Nanobody variants against a LigA subunit domain protein

The target was an extradiol ring-cleavage dioxygenase LigAB LigA subunit domain-containing protein, or possibly one domain of it: MDEKKPILRLYFAKIKEEYYNLSEEEKQAFMGKDRKQMDELGMKLLMTIDCRWSSEEWDFIGIEEWPDIEALEKRAKFEKEELEAFRYVKSKTYLGTGTRGIGEYGKE

The starting binder was a nanobody, numbered sequentially rather than by an antibody scheme: EVQLVESGGGLVQPGGSLRLSCAASGRLDDLSAVGWFRQAPGQEREFVALILPLLFYTDYSDSAKGRFTISRDNAKNTVYLQMNSLKPEDTGVYFCAAQSLPSIDYDYWGQGTQVTVSS

The two are predicted to dock like this:
Amino acid sequence: MDEKKPILRLYFAKIKEEYYNLSEEEKQAFMGKDRKQMDELGMKLLMTIDCRWSSEEWDFIGIEEWPDIEALEKRAKFEKEELEAFRYVKSKTYLGTGTRGIGEYGKE
Amino acid sequence: EVQLVESGGGLVQPGGSLRLSCAASGRLDDLSAVGWFRQAPGQEREFVALILPLLFYTDYSDSAKGRFTISRDNAKNTVYLQMNSLKPEDTGVYFCAAQSLPSIDYDYWGQGTQVTVSS
Repeated sequence: MDEKKPILRLYFAKIKEEYYNLSEEEKQAFMGKDRKQMDELGMKLLMTIDCRWSSEEWDFIGIEEWPDIEALEKRAKFEKEELEAFRYVKSKTYLGTGTRGIGEYGKE
Repeated sequence: EVQLVESGGGLVQPGGSLRLSCAASGRLDDLSAVGWFRQAPGQEREFVALILPLLFYTDYSDSAKGRFTISRDNAKNTVYLQMNSLKPEDTGVYFCAAQSLPSIDYDYWGQGTQVTVSS
């Protein structure tokens, strides 16, 4: 059985004012559902880039490893329908697969 | 500059629970990450848990998963480590540390709080 290569997602996020207006309990509930679903789908967070000091457009960039396209399709549906993430986060995503390269990830 | 003060350590029996607190001098949302580390006598400091305060993203060491929970309260500028099912091997000094922009290192450290798990 050939092992499928994981899919990498580059996730750009800008936190909207609507998020900051949530109560602490509501923020925890939102992020808790978010984290739980990503964990259930097998996402691995490889790196988070805090770019608030250098970018007015984006607050954070996440580099994520996803096991397959089915997981990402379930994620996209969940983000829209359960989290309603568009209310709280402006985002942009790119999907790809890793290439042989420099660093620990490319040394297999 | 960020000051961090830990509290909540103590002596507890195996199987017991403790909640550690890390009070920050500034807004948690301005920090890139807050982590908990621990050090037993004669051992190197080891990672326990982290939170990205703004995103509530959390991660844990293998030994902490399932037993410990990191969380935050922005109104109090405080990060918590809830430790359940404590074992003698969890004994050590627990340090809170923070990454603040633009640094990529944990540059700010508390003085630590002692946790002792013994029968």

All structures and binding outcomes were computed, and none was confirmed by experiment.

The first variant was L52F/Y57F/L101Y. In the binder's CDR2, Leu52 lay against target Thr48 and Tyr57 against target Arg35 and Leu45, while Leu101 in CDR3 met target Asp50, Arg52 and Trp53. The combination was expected to reduce affinity sharply, leaving the starting design as the incumbent. No reliable binding pose emerged. Two leucines had become larger aromatic residues, which may have crowded the interface, but no single edit could be blamed.

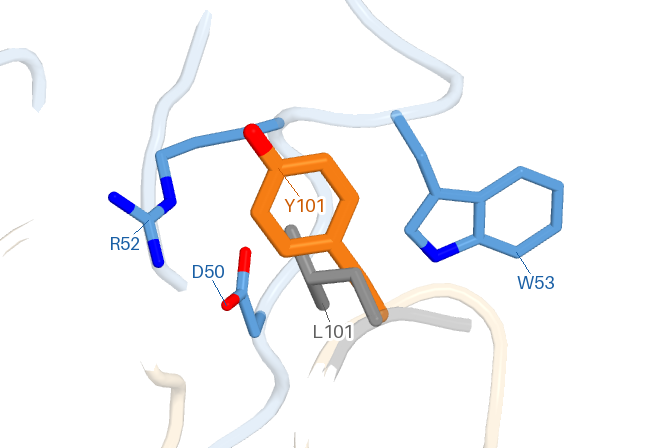
L101Y is shown with the old side chain in gray, the new one in orange, and target Asp50, Arg52 and Trp53 in blue. Here and below, any dashes link polar atoms that lie close in one sampled model; the description keeps to bonds found in a majority of the models.

L52I/Y57F changed the same two CDR2 residues, which had rested on target Thr48, Arg35 and Leu45. This pair was expected to enhance affinity, and the variant became the incumbent. Binder Ile52 kept target Thr48 and also reached Phe60, suggesting that its branching fitted the surface better. Binder Phe57 retained both of the tyrosine's partners, so the hydroxyl appeared dispensable. By comparison, the earlier loss probably involved binder Phe52, Tyr101 or both.

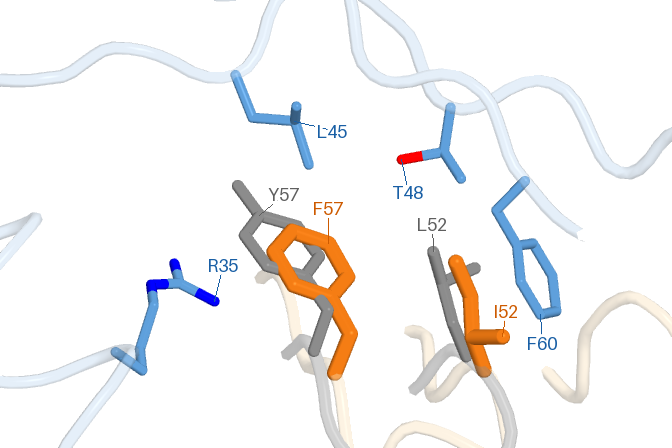
Y57F and L52I are shown with target Arg35, Leu45, Thr48 and Phe60.

Next came S32N/L54Y/F56D. Binder Ser32 had hydrogen-bonded to target Asp50, Leu54 had contacted target Tyr20 and Phe60 with a backbone hydrogen bond to Tyr19, and Phe56 had covered target Lys27, Gln28 and Met31. A large reduction in affinity was expected. The binder could not be placed with confidence, perhaps because a short, charged aspartate suited the methionine surface poorly or because the other two side chains had grown.

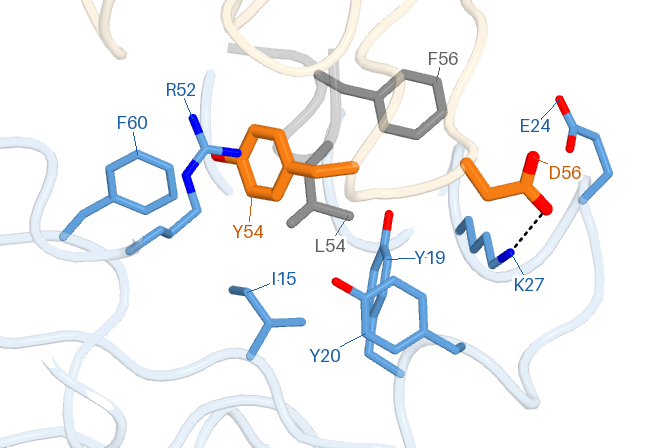
L54Y and F56D appear among target residues including Tyr19, Tyr20, Lys27 and Phe60.

D29H/L55F replaced binder Asp29, which shared a backbone hydrogen bond with target Arg52, and binder Leu55, which touched target Met31 and Phe60. These edits were expected to reduce affinity greatly. Without a dependable pose, the cause remained uncertain. Phenylalanine preserved the hydrophobic character of position 55 but may have been too bulky, and histidine removed a negative charge near the target arginine.

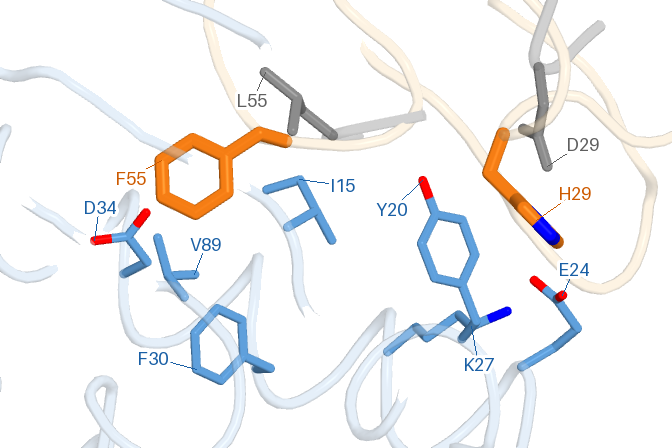
L55F and D29H are drawn with target Ile15, Tyr20, Glu24, Lys27, Phe30, Asp34 and Val89.

In F56W/P102N, the edits fell on the binder ring facing target Lys27, Gln28 and Met31 and on the proline against target Trp53. The variant was expected to reduce affinity. Binder Trp56 hydrogen-bonded to target Glu24 and kept Gln28 but left Lys27 and Met31, while binder Asn102 only grazed target Trp53. Elsewhere, binder Asp29 traded its bond to target Arg52 for a salt bridge with Lys27, and binder Phe57 and Leu101 lost target Arg35 and Asp50, respectively. New packing of binder Leu54 on target Tyr19 and binder Ile104 on target Trp53 apparently did not offset these losses.

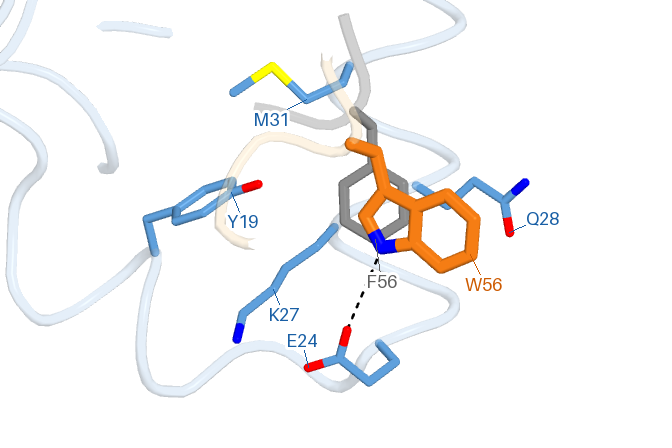
F56W is shown beside target Tyr19, Glu24, Lys27, Gln28 and Met31.

L55G/F56P altered adjacent CDR2 residues that together had covered target Lys27, Gln28, Met31 and Phe60. Expected affinity was much reduced, and no convincing complex was obtained. Glycine has no side chain to pack and proline restricts the backbone, so the pair plausibly removed hydrophobic surface while also distorting the loop.

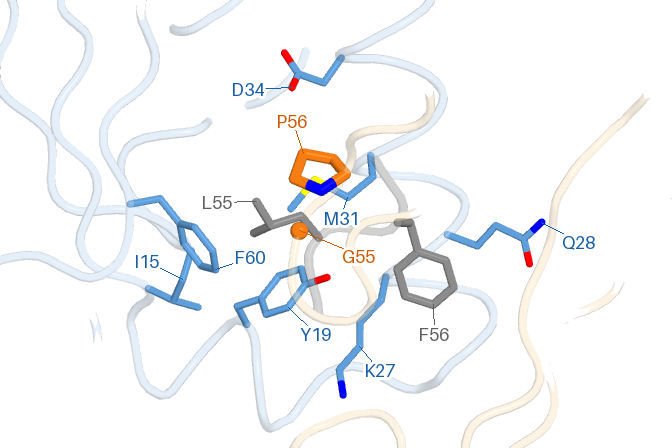
F56P and L55G are laid onto the incumbent's pose, with target residues including Lys27, Gln28, Met31 and Phe60.

D29Q/F56Q placed glutamine at the binder position linked through a backbone hydrogen bond to target Arg52 and at the one lying over target Lys27, Gln28 and Met31. The pair was expected to reduce affinity substantially. The pose was too uncertain to assign contacts. A polar amide may have been a poor substitute for a nonpolar ring beside the methionine, although the CDR1 edit could also have contributed.

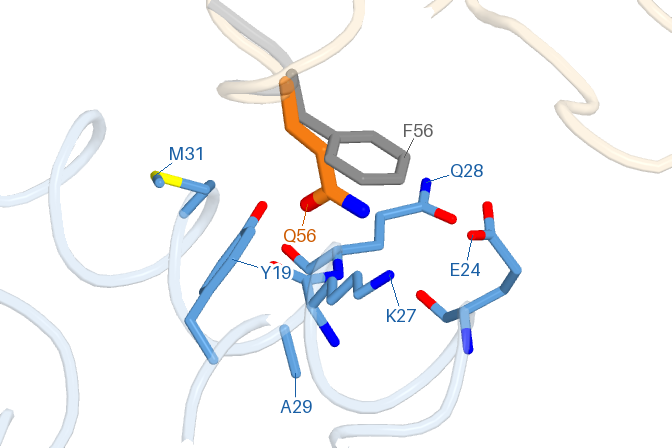
F56Q is overlaid on the incumbent's pose near target Tyr19, Glu24, Lys27, Gln28, Ala29 and Met31.

I52Y/L55E changed two binder residues that shared target Phe60, with Ile52 also touching target Thr48 and Leu55 target Met31. A steep reduction in affinity was predicted, with no well-defined binding arrangement. A large ring and a carboxylate had replaced compact aliphatic groups, so crowding and the cost of burying a charge were both plausible causes.

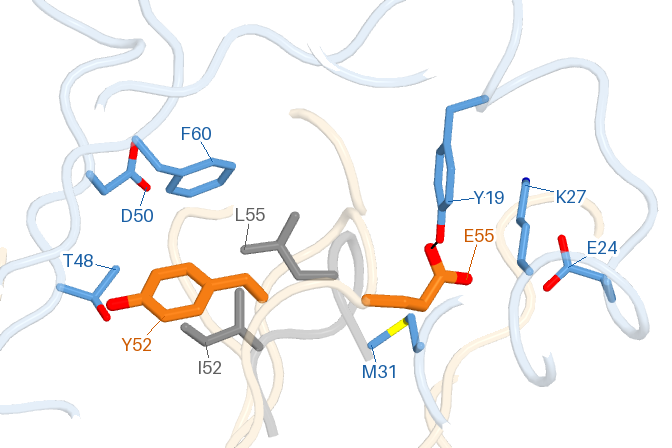
L55E and I52Y appear with target residues including Met31, Thr48, Asp50 and Phe60.

I52T/L55I revisited those positions and their contacts with target Thr48, Met31 and Phe60. It was expected to reduce affinity relative to the incumbent. Binder Ile55 retained target Met31 and Phe60, whereas binder Thr52 made no persistent contact. Threonine is branched like isoleucine but smaller and more polar, making lost packing at position 52 the likelier explanation, though the edits were not tested separately.

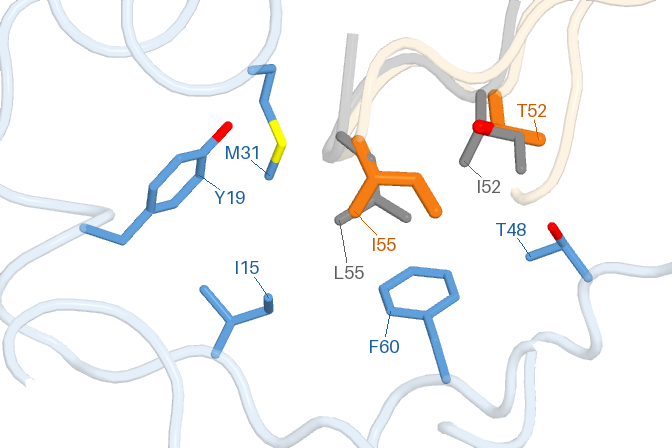
L55I and I52T are shown with target Ile15, Tyr19, Met31, Thr48 and Phe60.

D29T/F57M/L101E involved all three binder loops. Asp29 had formed the backbone hydrogen bond with target Arg52, Phe57 had rested on target Arg35 and Leu45, and Leu101 had met target Asp50 and Trp53. Together the edits were expected to reduce affinity severely. No trustworthy pose resulted. Repulsion between binder Glu101 and target Asp50 was one possible cause, inseparable here from the other changes.

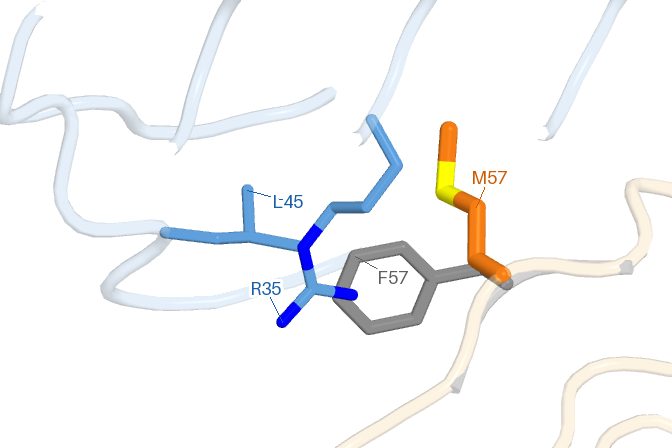
F57M is superimposed on the incumbent's pose beside target Arg35 and Leu45.

F56L/S100G exchanged the binder phenylalanine over target Lys27, Gln28 and Met31, along with a CDR3 serine that had no lasting target contact. An enhancement of affinity was expected, and both edits joined L52I/Y57F in the incumbent. Binder Leu56 lay against target Gln28 and Met31, while binder Gly100 likewise lacked a stable partner. These contacts did not explain the gain. A smaller nonpolar side chain may have fitted the helix more easily, or glycine may have let CDR3 relax.

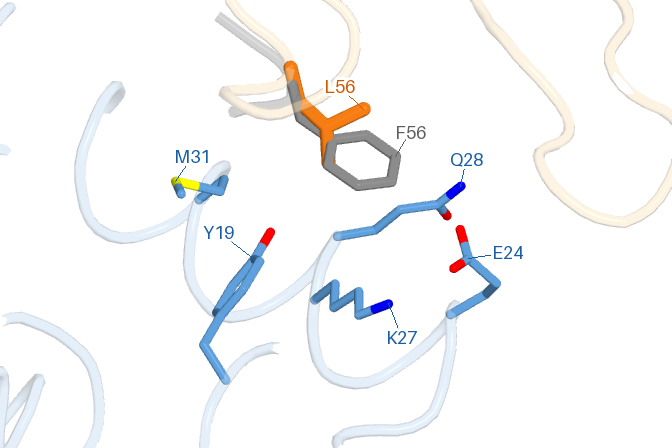
F56L is drawn with target Tyr19, Glu24, Lys27, Gln28 and Met31.

D29Y/L31I/F57N was made on this new background, where binder Asp29 and Leu31 both had backbone hydrogen bonds with target Arg52, and binder Phe57 touched target Arg35 and Leu45. The variant was expected to reduce affinity markedly, and its placement was unresolved. Side-chain changes can disturb backbone bonds by reshaping a loop, which may have happened in CDR1. Asparagine was also probably a poor partner for the target leucine.

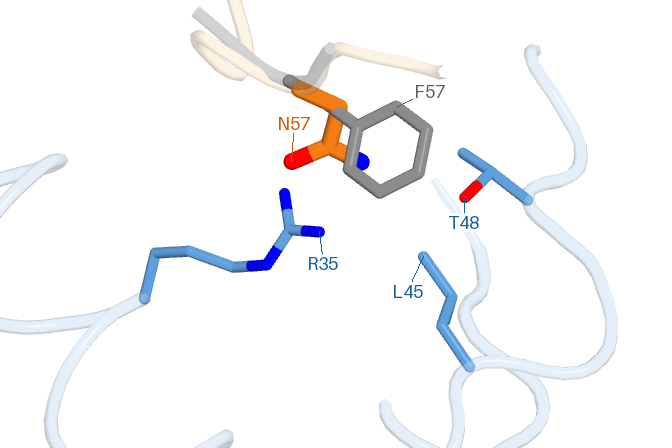
F57N is laid onto the incumbent's pose with target Arg35, Leu45 and Thr48.

L54I/L101E replaced two binder leucines, the first against target Tyr20 and Phe60 and the second against target Asp50, Arg52 and Trp53. Predicted affinity was greatly reduced, and the model gave no dependable contacts. Glutamate at position 101 again accompanied a large loss, consistent with repulsion from the target aspartate, although isoleucine's branching close to the backbone might also have disturbed CDR2.

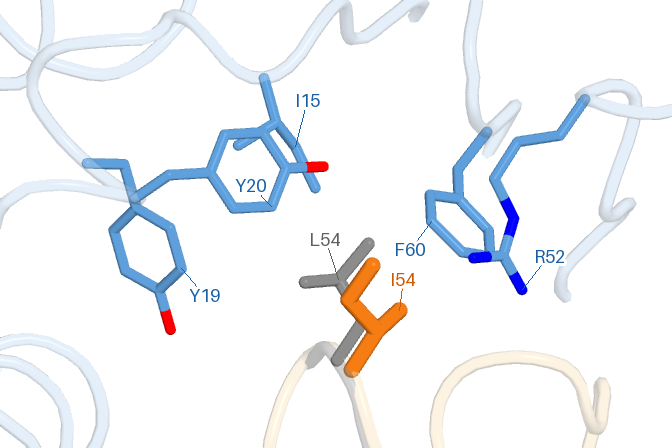
L54I is shown among target Ile15, Tyr19, Tyr20, Arg52 and Phe60.

In I52S/L54E, the outgoing binder residues had both touched target Phe60, the isoleucine also meeting target Thr48 and the leucine target Tyr20. The edits were expected to reduce affinity by a wide margin. No credible pose was found. A small hydroxyl side chain and a charged one presumably could not replace hydrocarbon packing on this aromatic patch.

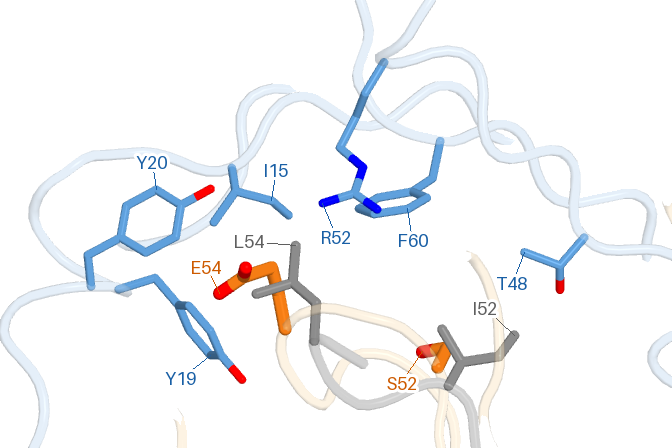
L54E and I52S appear with target residues including Tyr19, Tyr20, Thr48 and Phe60.

L54H/L56Y put rings in place of the binder leucines that contacted target Tyr20 and Phe60, and target Gln28 and Met31, respectively. A reduction in affinity was expected, and the pose shifted. Binder His54 kept target Tyr20 and gained a backbone hydrogen bond with Lys27 but lost Phe60. Binder Tyr56 hydrogen-bonded to target Glu24 and lay against it, Lys27 and Gln28, but left Met31. CDR1 lost its existing bonds to target Arg52 and Asp50, although binder Ser32 gained a backbone bond with target Arg52 and binder Leu55 engaged target Ile15 and Tyr19. As with tryptophan at position 56, new polar contacts seemed not to repay those surrendered.

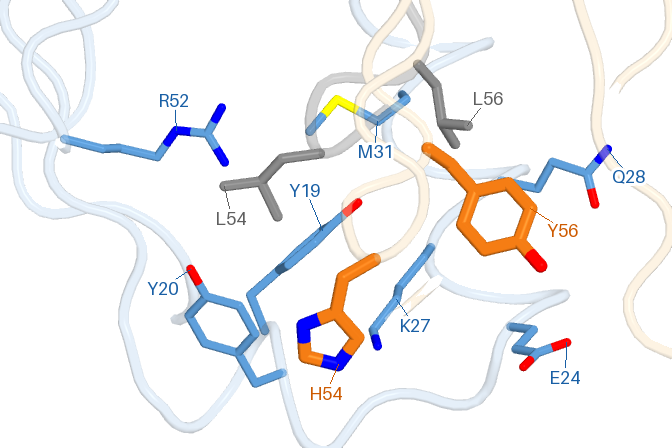
L56Y and L54H are drawn with target residues including Tyr20, Glu24, Lys27, Gln28 and Met31.

L54E/L55I/F57G changed binder Leu54, against target Tyr20 and Phe60, binder Leu55, against target Phe60, and binder Phe57, against target Arg35 and Leu45. This set was expected to reduce affinity strongly and yielded no settled pose. Isoleucine at position 55 had preserved its contacts earlier, so the added charge and the deleted ring were the more likely causes.

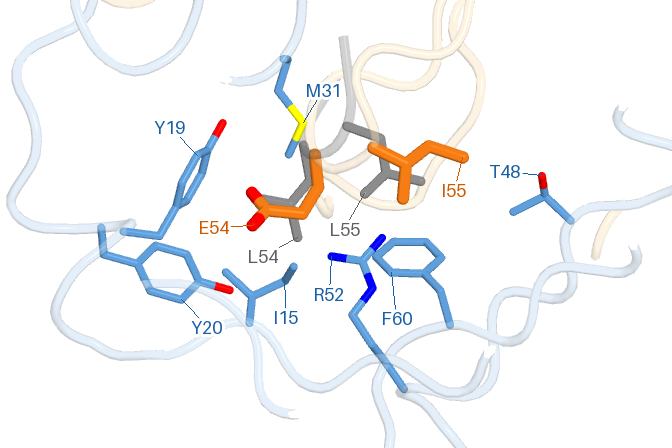
L55I and L54E are overlaid on the incumbent's pose, with target residues including Tyr20, Met31 and Phe60.

L31W/L55M/P102V affected binder Leu31, with its backbone hydrogen bond to target Arg52, and binder Leu55 and Pro102, which lay on target Phe60 and Trp53, respectively. The expected result was a large reduction in affinity. With the complex poorly defined, contacts offered no explanation, although the bulk of tryptophan could have displaced CDR1.

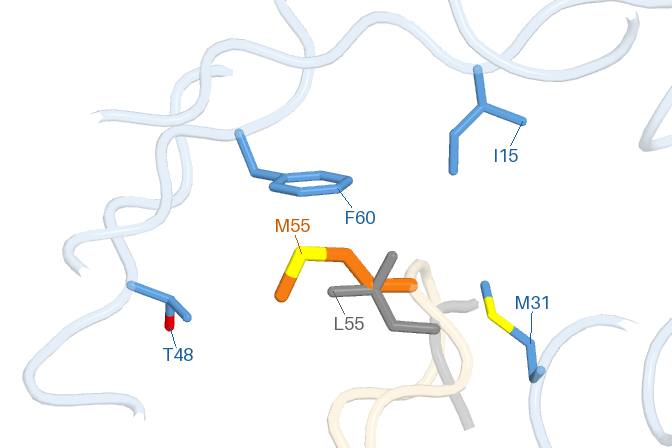
L55M is shown beside target Ile15, Met31, Thr48 and Phe60.

F57L/L101Q/P102G replaced the binder ring on target Arg35 and Leu45, the leucine on target Asp50, Arg52 and Trp53, and the proline on target Trp53. The variant was expected to enhance affinity and became the incumbent. Binder Leu57 kept target Leu45, Gln101 kept target Arg52, and Gly102 only brushed target Trp53. The reduced packing did not itself account for the improvement. Neutral, polar glutamine may have suited its charged surroundings, or the smaller residues may have let the loops settle, but no edit was isolated.

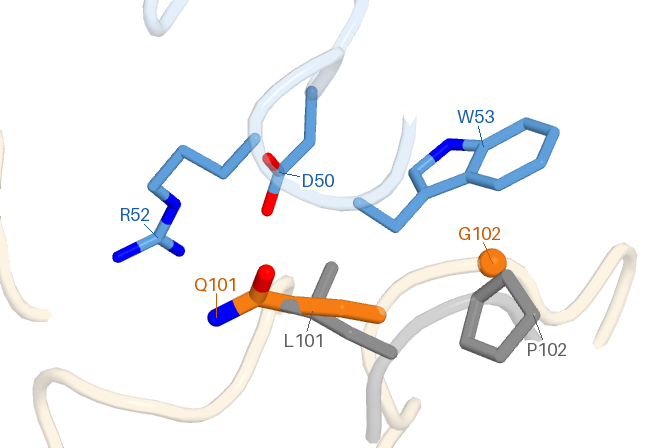
L101Q and P102G appear with target Asp50, Arg52 and Trp53.

This incumbent was the best design overall, carrying L52I/F56L/Y57L/S100G/L101Q/P102G relative to the start. Its interface was predicted with confidence, and the accumulated edits were expected to enhance affinity greatly. Its sequence was: EVQLVESGGGLVQPGGSLRLSCAASGRLDDLSAVGWFRQAPGQEREFVALIIPLLLLTDYSDSAKGRFTISRDNAKNTVYLQMNSLKPEDTGVYFCAAQGQGSIDYDYWGQGTQVTVSS

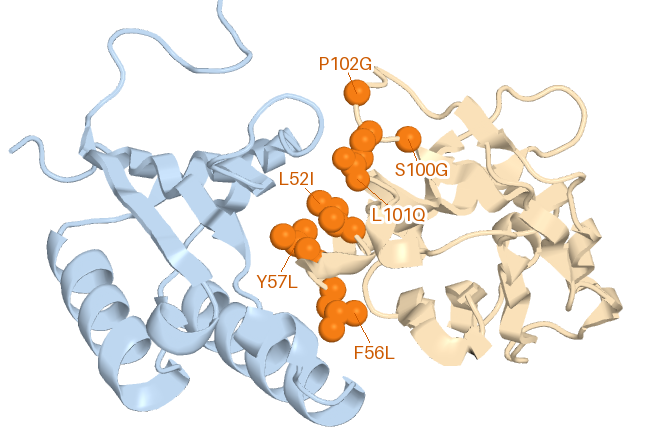
The whole final complex is shown with the target in pale blue, the binder in pale orange and the side chains that differ from the start as orange spheres.

Taken together, the predictions favored a CDR2 of medium-sized aliphatic side chains. Binder Ile52, Leu54 and Leu55 converged on target Phe60, with Ile52 also meeting target Thr48, and Leu54 touching target Tyr20 and sharing a backbone hydrogen bond with Tyr19. In the final model, binder Leu56 lay along the target's helical Lys27, Gln28 and Met31 and had a backbone hydrogen bond with Arg35, while binder Leu57 covered target Leu45. None of these binder positions needed an aromatic ring.

Around that core, the favored design kept its polar contacts. Binder Asp29 and Leu31 had backbone hydrogen bonds with target Arg52, the small binder Ser32 hydrogen-bonded to target Asp50, and framework Arg72, which was never edited, formed a salt bridge with target Glu24. CDR3 did best with an uncharged glutamine against target Arg52, flanked by glycines, and close packing on target Trp53 appeared unnecessary.

The predictions disfavored variants with acidic residues at binder positions 54 to 56 or 101, aromatic or small polar residues at 52, larger rings at 56, glycine or proline introduced at 55 to 57, or changes to the CDR1 contacts. Because every variant combined edits, these preferences were inferred from patterns across variants rather than established one residue at a time.